Client: The target is a bacterial 5'-deoxynucleotidase: MTDLQKKISFIEETDKLKGVYRRALIKCDNNRRENTAEHSWQVTLMAVVLQDYANKSIDITKVMKMLLIHDIVEIYAGDTFAFDSHAILAEQNAKELEALEKIFSFLPDEDAKMYKNLWLEFEENKTAEAKFSKAIERVAPLFQNMQNNGGSWTAYGEIPKEKVLKRNEGLKEIAPKLWEYVVEQVNIAVSRGWLI

The starting nanobody is: EVQLVESGGGLVKPGGSLRLSCAASGFLLDDASVAWFRQAPGKEREFVSAIIGDDDIYYADSVKGRFTISRDNAKNSLYLQMNSLRAEDTAVYYCAAEYNIGDDGDPDDYVHYWGQGTLVTVSS

Predicted starting complex, target first:
């Protein structure tokens, strides 16, 4: 296969993300479940729009690439869960690594290595780009829920505010003004009964 | 209030079958990952089976081929069909559910709900 044919095969395979559904609810579309492709699009747009709130110099092109592909393994690997079962967690980690190899093997070898490294950088969460990307990814449910009467917080359980604050505490370091906004929104959510 | 209530336990002879049920209230099971765990007397709680996300099903090696997990979203209930039961299957069986407040595998992002258990005794 030519390099072009490999790249087209990769693009065709990524179409499957449009059929992978998340728990987030889309208010403007009758509370249907969000798919992973539109999620990846929106968090990438969020990073572009919010880039000035990063308190370190970041390569926004790298951030965009990282966010576009961060959930690509979900084409083959299901969602992870974290019951206290090391066997389940180990099996899920192995599934993600297999999925990573499978999806990027569609690409020419040099391209595949580059995207694998971006995915691993996001997961390791050590560079400024990874920290900003991860923080944007983790805050997105808050924006969705605040505009939707608590959204998934009220639809799926009784969620303590401390869980939401802990999930988003990475913002303290990389985007302090966004962190201030999150704290304010969480307090509003508690006063409205969307969080406990 | 979130509750999980198990039923269907009892005494059964080796080789027999039982079907466990778990009724959920206060949240929707179709949006959760769900599991069965068990705890034999004097042992630690161990994983039995799970449905993760929509339809990713897992079984412990000790029950694979004998147990079948299923979910009925219309009844908001989780089931465990147990066939070819053995003495070592004797345990209290627990229904569990987890809700992820995020979209990654960070353990700190999960809220867990547990039932109080139903006893299964496999004895001649």
């Amino acid at each position: 296969m030519t390099d072009l044919q490999k790249k087209i095969s990769f693009i065709e395979e990524t179409d499957k993300l449009k059929g992978v559904y998340r728990r987030a609810l889309i208010k403007c579309d009758n509370n249907r479940r969000e798919n992973t492709a539109e999620h990846s699009w929106q968090v990438t747009l969020m990073a572009v729009v919010l880039q000035d709130y990063a308190n370190k110099s970041i390569d926004i092109t790298k951030v965009m690439k990282m966010l576009l592909i961060h959930d690509i393994v979900e084409i083959y690997a299901g969602d992870t869960f974290a019951f206290d079962s090391h066997a389940i967690l180990a099996e899920q980690n192995a599934k993600e690594l297999e999925a990573l190899e499978k999806i990027f093997s569609f690409l020419p070898d040099e391209d595949a290595k580059m995207y694998k490294n971006l995915w691993l950088e996001f997961e390791e969460n050590k560079t400024a780009e990874a920290k900003f990307s991860k923080a944007i990814e983790r805050v997105a449910p808050l924006f969705q829920n605040m505009q939707n009467n608590g959204g998934s917080w009220t639809a799926y359980g009784e969620i303590p505010k401390e869980k939401v604050l802990k999930r988003n505490e990475g913002l303290k370091e990389i985007a302090p003004k966004l962190w201030e906004y999150v704290v304010e929104q969480v307090n509003i959510a508690v006063s409205r009964g969307w969080l406990i | 209030e979130v509750q999980l209530v198990e039923s269907g336990g009892g005494l059964v002879k080796p080789g027999g079958s039982l079907r466990l049920s778990c009724a959920a209230s206060g949240f929707l099971l179709d949006d959760a990952s769900v599991a069965w765990f068990r705890q034999a007397p004097g042992k630690e709680r161990e994983f039995v089976s799970a449905i993760i996300g929509d339809d990713d099903i897992y079984y412990a090696d000790s029950v694979k081929g004998r147990f079948t997990i299923s979910r009925d979203n219309a009844k908001n209930s989780l089931y465990l069909q147990m066939n070819s039961l053995r003495a070592e299957d004797t345990a209290v069986y627990y229904c569990a559910a987890e809700y992820n407040i995020g979209d990654d595998g960070d353990p700190d992002d999960y809220v867990h709900y547990w039932g109080q258990g139903t006893l299964v005794t496999v004895s001649s």

Consultant: All structures and effects here are computed from predicted interfaces, not measured.

Client: Numbering each chain sequentially, the first trial puts serine in place of binder Tyr110, in CDR3. The tyrosine touches target Ala82 and hydrogen-bonds to Thr80's backbone and, through its own backbone, to Lys163.

Consultant: Computed binding goes up, making this the baseline. Serine keeps only the Lys163 bond, so the contacts don't explain the gain.

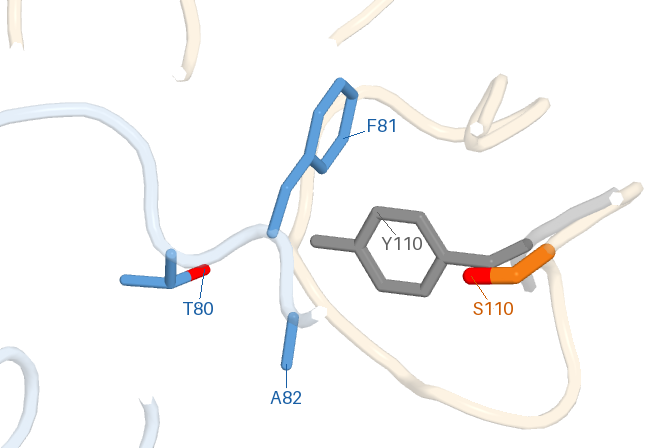
Serine (orange) in place of Tyr110 (gray), with target Thr80, Phe81 and Ala82 in blue. Dashes in these pictures mark polar contacts in a single prediction; some don't hold up in repeat predictions, and the text doesn't count them.

Client: What about tryptophan in place of Val111, which rests against target Lys163?

Consultant: The modelled interaction gets far weaker, so valine stays. No reliable pose emerges; perhaps the bulky indole cannot fit.

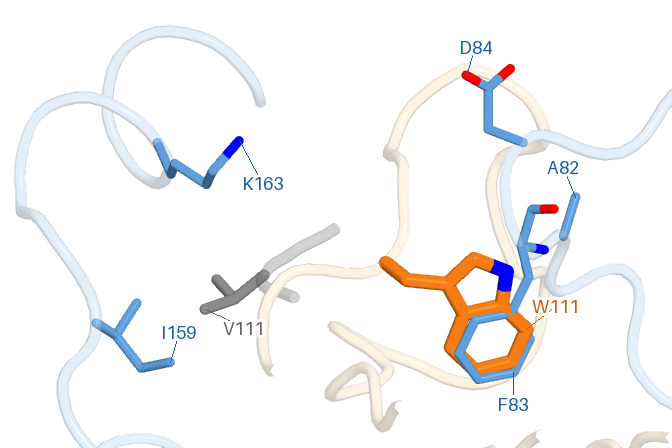
Tryptophan in place of Val111, overlaid on the earlier pose near target Phe83, Ile159 and Lys163.

Client: And glutamate in place of CDR3's Gly102, which just grazes target Arg22 and Arg167?

Consultant: That is predicted to diminish binding. Glutamate reaches target Pro141 and Arg167, but binder Asp54 loses its salt bridge to Arg33, and binder Tyr99 its hydrogen bond to Ser152. A side chain here may displace the binder.

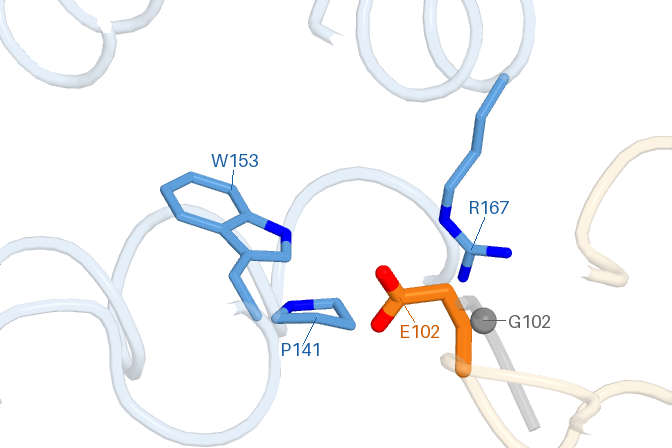
Glutamate in place of Gly102, with target Pro141, Trp153 and Arg167.

Client: In CDR1, Asp31 touches target Tyr156, and its backbone hydrogen-bonds to Arg23. What does glycine in its place do?

Consultant: Computed binding goes up sharply, and glycine joins the baseline. The backbone bond survives, while binder Asp30 gains a salt bridge to target Arg33 and binder Glu98 regains contact with Phe81. Glycine's small size and flexibility may let the loop settle better.

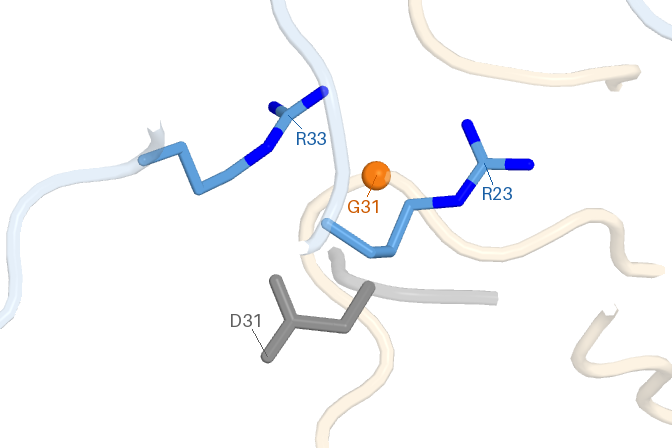
Glycine in place of Asp31, the old binder overlaid on the new pose, with target Arg23 and Arg33.

Client: How about tryptophan in place of CDR2's Tyr58, which contacts target Glu91 and hydrogen-bonds to Lys95?

Consultant: Predicted binding is about the same, so tyrosine remains. Tryptophan lies against target Ile88 and Glu91 without the hydrogen bond, possibly an even trade.

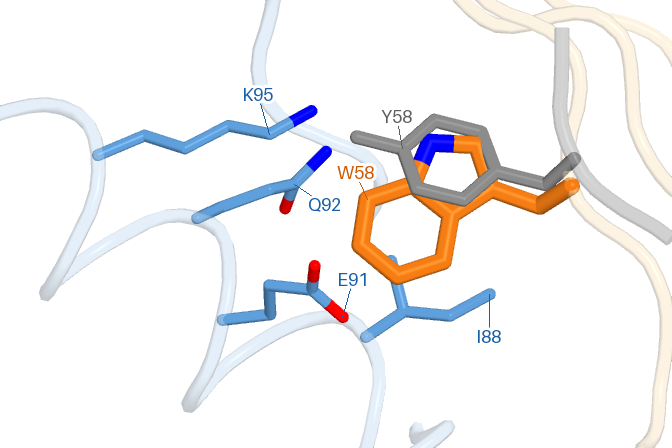
Tryptophan in place of Tyr58, with target Ile88, Glu91, Gln92 and Lys95.

Client: And asparagine in place of Gly102, whose backbone now hydrogen-bonds to target Arg22?

Consultant: Computed binding goes down steeply. Like glutamate, asparagine meets target Pro141 and Arg167 and costs binder Tyr99 its bond to Ser152. The Arg22 bond disappears too. Since charged and neutral replacements both suffer, space or backbone shape is the likely problem.

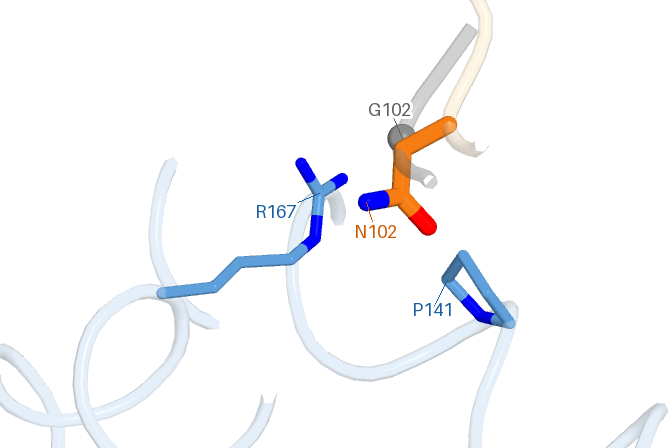
Asparagine in place of Gly102, with target Pro141 and Arg167.

Client: What happens with glutamine in place of CDR3's Pro107, which hardly reaches target Ala82?

Consultant: The modelled interaction holds steady, and proline stays. Glutamine makes fuller contact with Ala82, and binder Asp103 gains a salt bridge to target Arg22, without evident benefit.

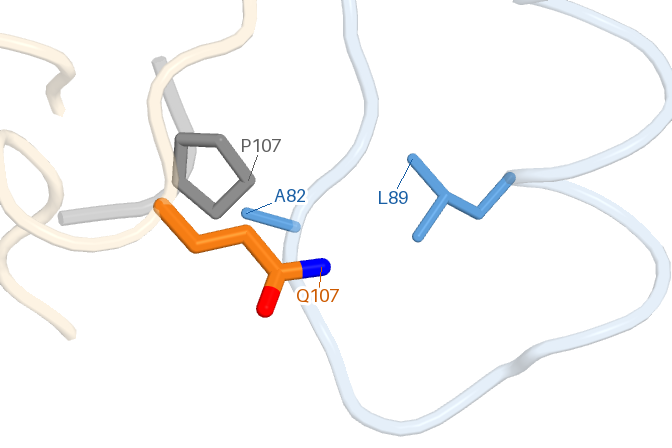
Glutamine in place of Pro107, with target Ala82 and Leu89.

Client: Lysine in place of Ser33, which sits against target Phe81?

Consultant: Computed binding hardly moves, leaving the baseline as it is. Lysine forms a salt bridge with target Asp79 and a hydrogen bond to Thr80's backbone. However, it approaches the positive Arg23, and the binder's links to target Glu91 and Lys95 vanish, which may cancel the gains.

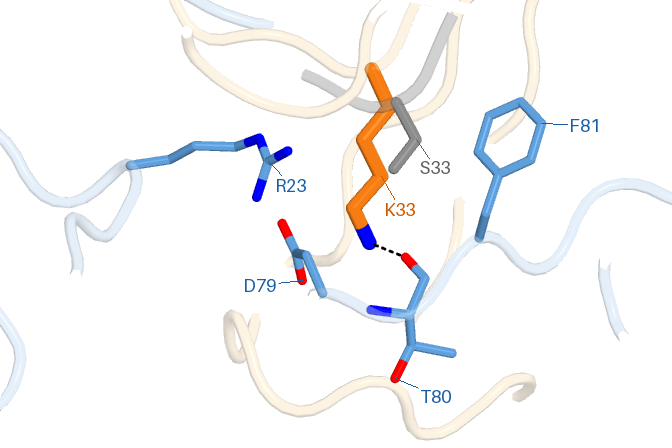
Lysine in place of Ser33, with target Arg23, Asp79, Thr80 and Phe81.

Client: What about glutamate in place of Gly31, with its backbone bond to target Arg23?

Consultant: The modelled interaction gets much weaker. That bond persists, but binder Leu28 loses its backbone hydrogen bond with target Ala155, and binder Asp56 its salt bridge to Lys95. The side chain probably shifts CDR1, and it forms no salt bridge with the nearby arginines.

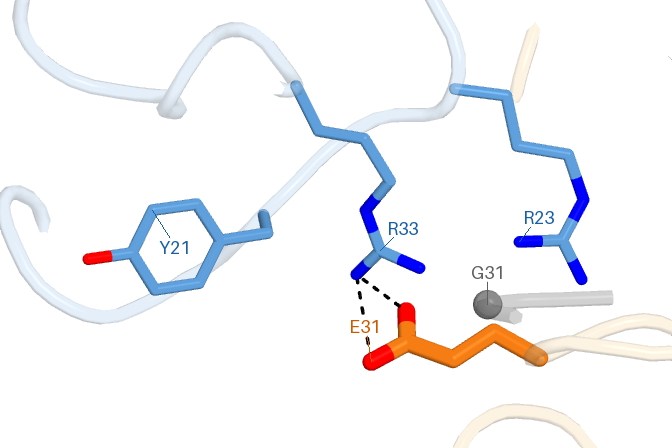
Glutamate in place of Gly31, with target Tyr21, Arg23 and Arg33.

Client: And valine in place of that same Gly31?

Consultant: It is predicted to diminish binding, so glycine stays. Valine keeps the backbone bond and leans on target Arg23 and Tyr156, but the salt bridges from binder Asp30 and Asp56 are lost. Aspartate, glutamate and valine all trail glycine, suggesting the loop does best without a side chain here.

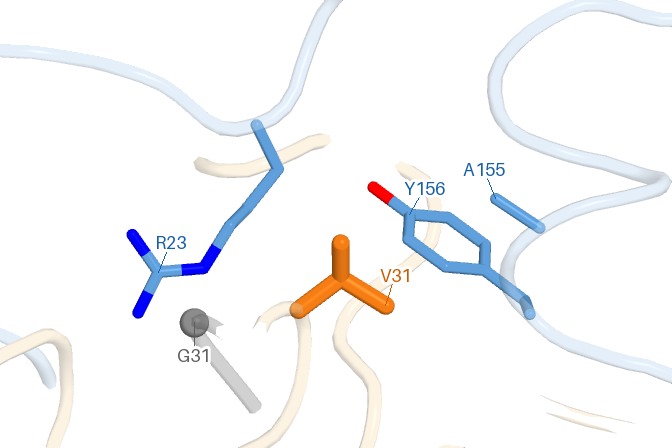
Valine in place of Gly31, the old binder overlaid on the new pose, with target Arg23, Ala155 and Tyr156.

Client: In CDR3, Asp108's backbone hydrogen-bonds to target Lys163. Does asparagine in its place matter?

Consultant: Predicted binding is essentially unchanged, and aspartate is retained. Asparagine makes the same backbone bond, so the charge seems dispensable.

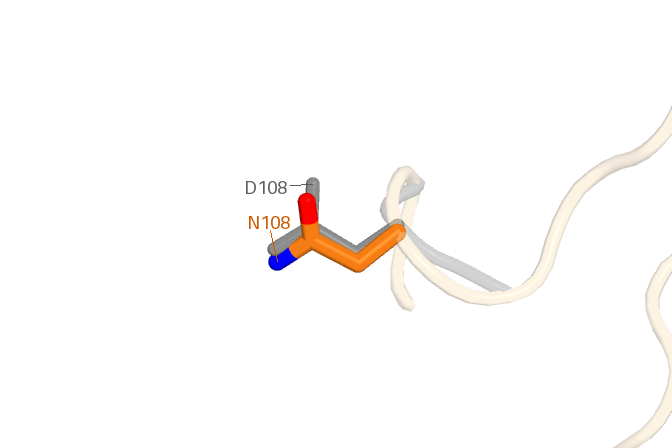
Asparagine in place of Asp108, with no target residue near enough to draw.

Client: How does tryptophan fare in place of Ala35, which touches target Phe81?

Consultant: Computed binding stays level, so alanine remains. The indole reaches both target Phe81 and Phe83, but contacts elsewhere with Ile88, Glu91 and Lys95 are lost, plausibly offsetting the added aromatic contact.

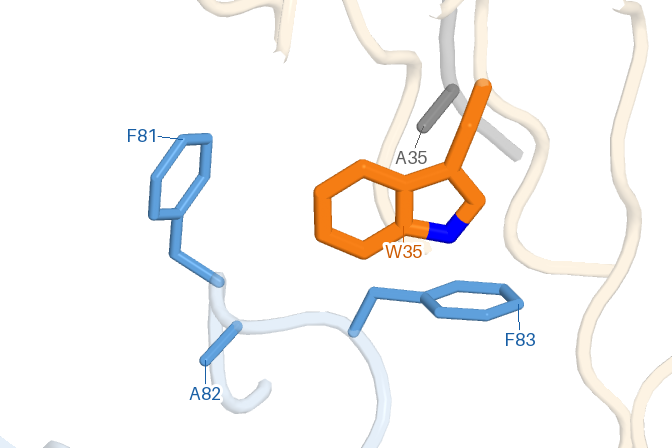
Tryptophan in place of Ala35, with target Phe81, Ala82 and Phe83.

Client: And glycine in place of CDR2's Asp56, which forms a salt bridge with target Lys95?

Consultant: The modelled interaction is about as strong, and the baseline stands. Glycine has no consistent target contact, suggesting that the bridge contributes little.

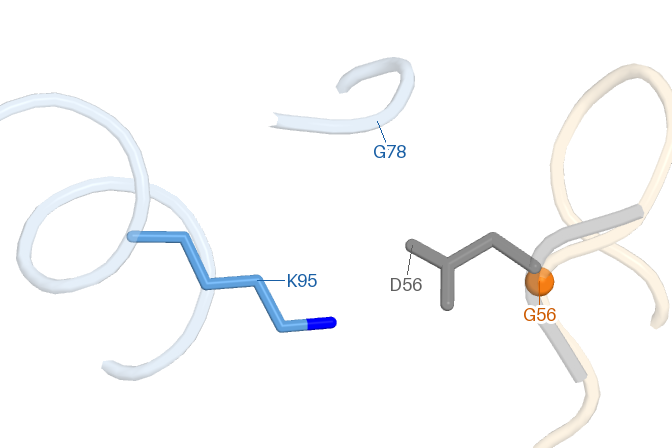
Glycine in place of Asp56, with target Gly78 and Lys95.

Client: What about leucine in place of CDR1's Ala32, which only brushes target Arg23 and Tyr156?

Consultant: This replacement is predicted to boost binding and enters the baseline. Leucine settles against Tyr156, and binder Phe27 gains contact with target Gly157. The longer nonpolar side chain probably fills space beside the tyrosine ring.

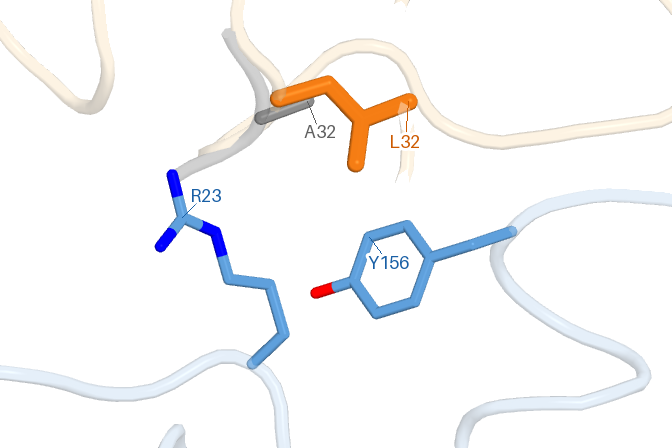
Leucine in place of Ala32, with target Arg23 and Tyr156.

Client: And asparagine in place of Asp56, which now only skims target Gly78 and Lys95?

Consultant: Computed binding shows no real change, so aspartate stays. Asparagine merely grazes Gly78, consistent with a peripheral position.

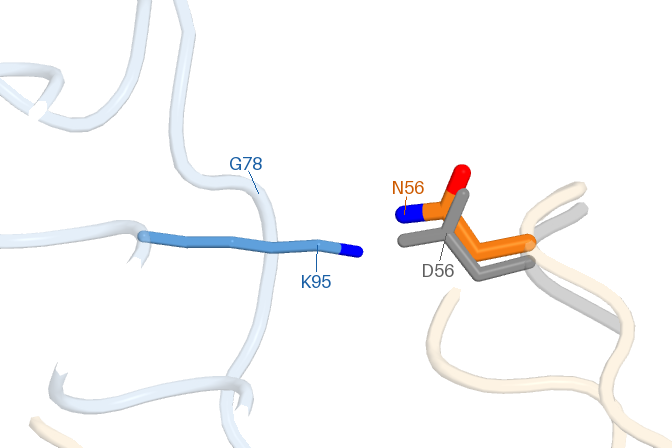
Asparagine in place of Asp56, with target Gly78 and Lys95.

Client: Which design ranks highest overall?

Consultant: The one carrying Gly31, Leu32 and Ser110, with predicted binding far stronger than the start's: EVQLVESGGGLVKPGGSLRLSCAASGFLLDGLSVAWFRQAPGKEREFVSAIIGDDDIYYADSVKGRFTISRDNAKNSLYLQMNSLRAEDTAVYYCAAEYNIGDDGDPDDSVHYWGQGTLVTVSS

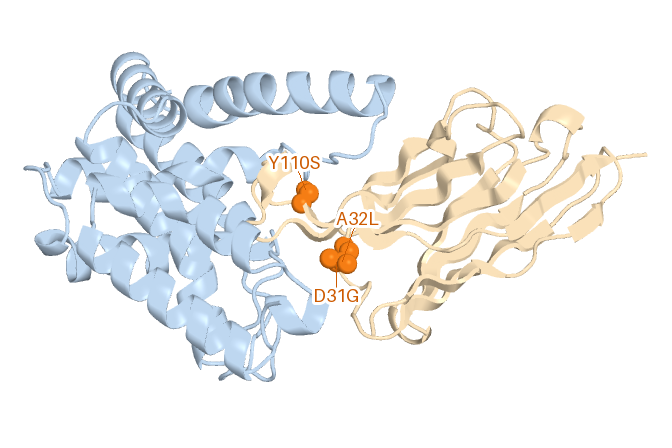
The whole final complex, with the target pale blue, the binder pale orange and side chains differing from the start as orange spheres.

Client: What does this target want from a binder?

Consultant: The predictions favor nonpolar cover for two target patches. Binder Phe37, Ile52 and Trp114 help enclose target Phe81 and Phe83, while binder Phe27, Leu28, Leu32, Tyr99, Ile101 and Val111 cover the region around Tyr156 and Ile159. Acidic residues meet the target's arginines: binder Asp54 pairs with Arg33, Asp103 with Arg23, and Asp104, Asp106 and Asp109 with Arg138. Most of these roles rest on the modelled structure alone.

Among the binder positions varied, the predictions favor glycine at 31 and 102, leucine over alanine at 32, and serine over tyrosine at 110. Positions 33, 35, 56, 58, 107 and 108 tolerate the replacements tried without gain. The changes to avoid appear to be tryptophan at 111 and side chains at 31 or 102, even those that add local contacts.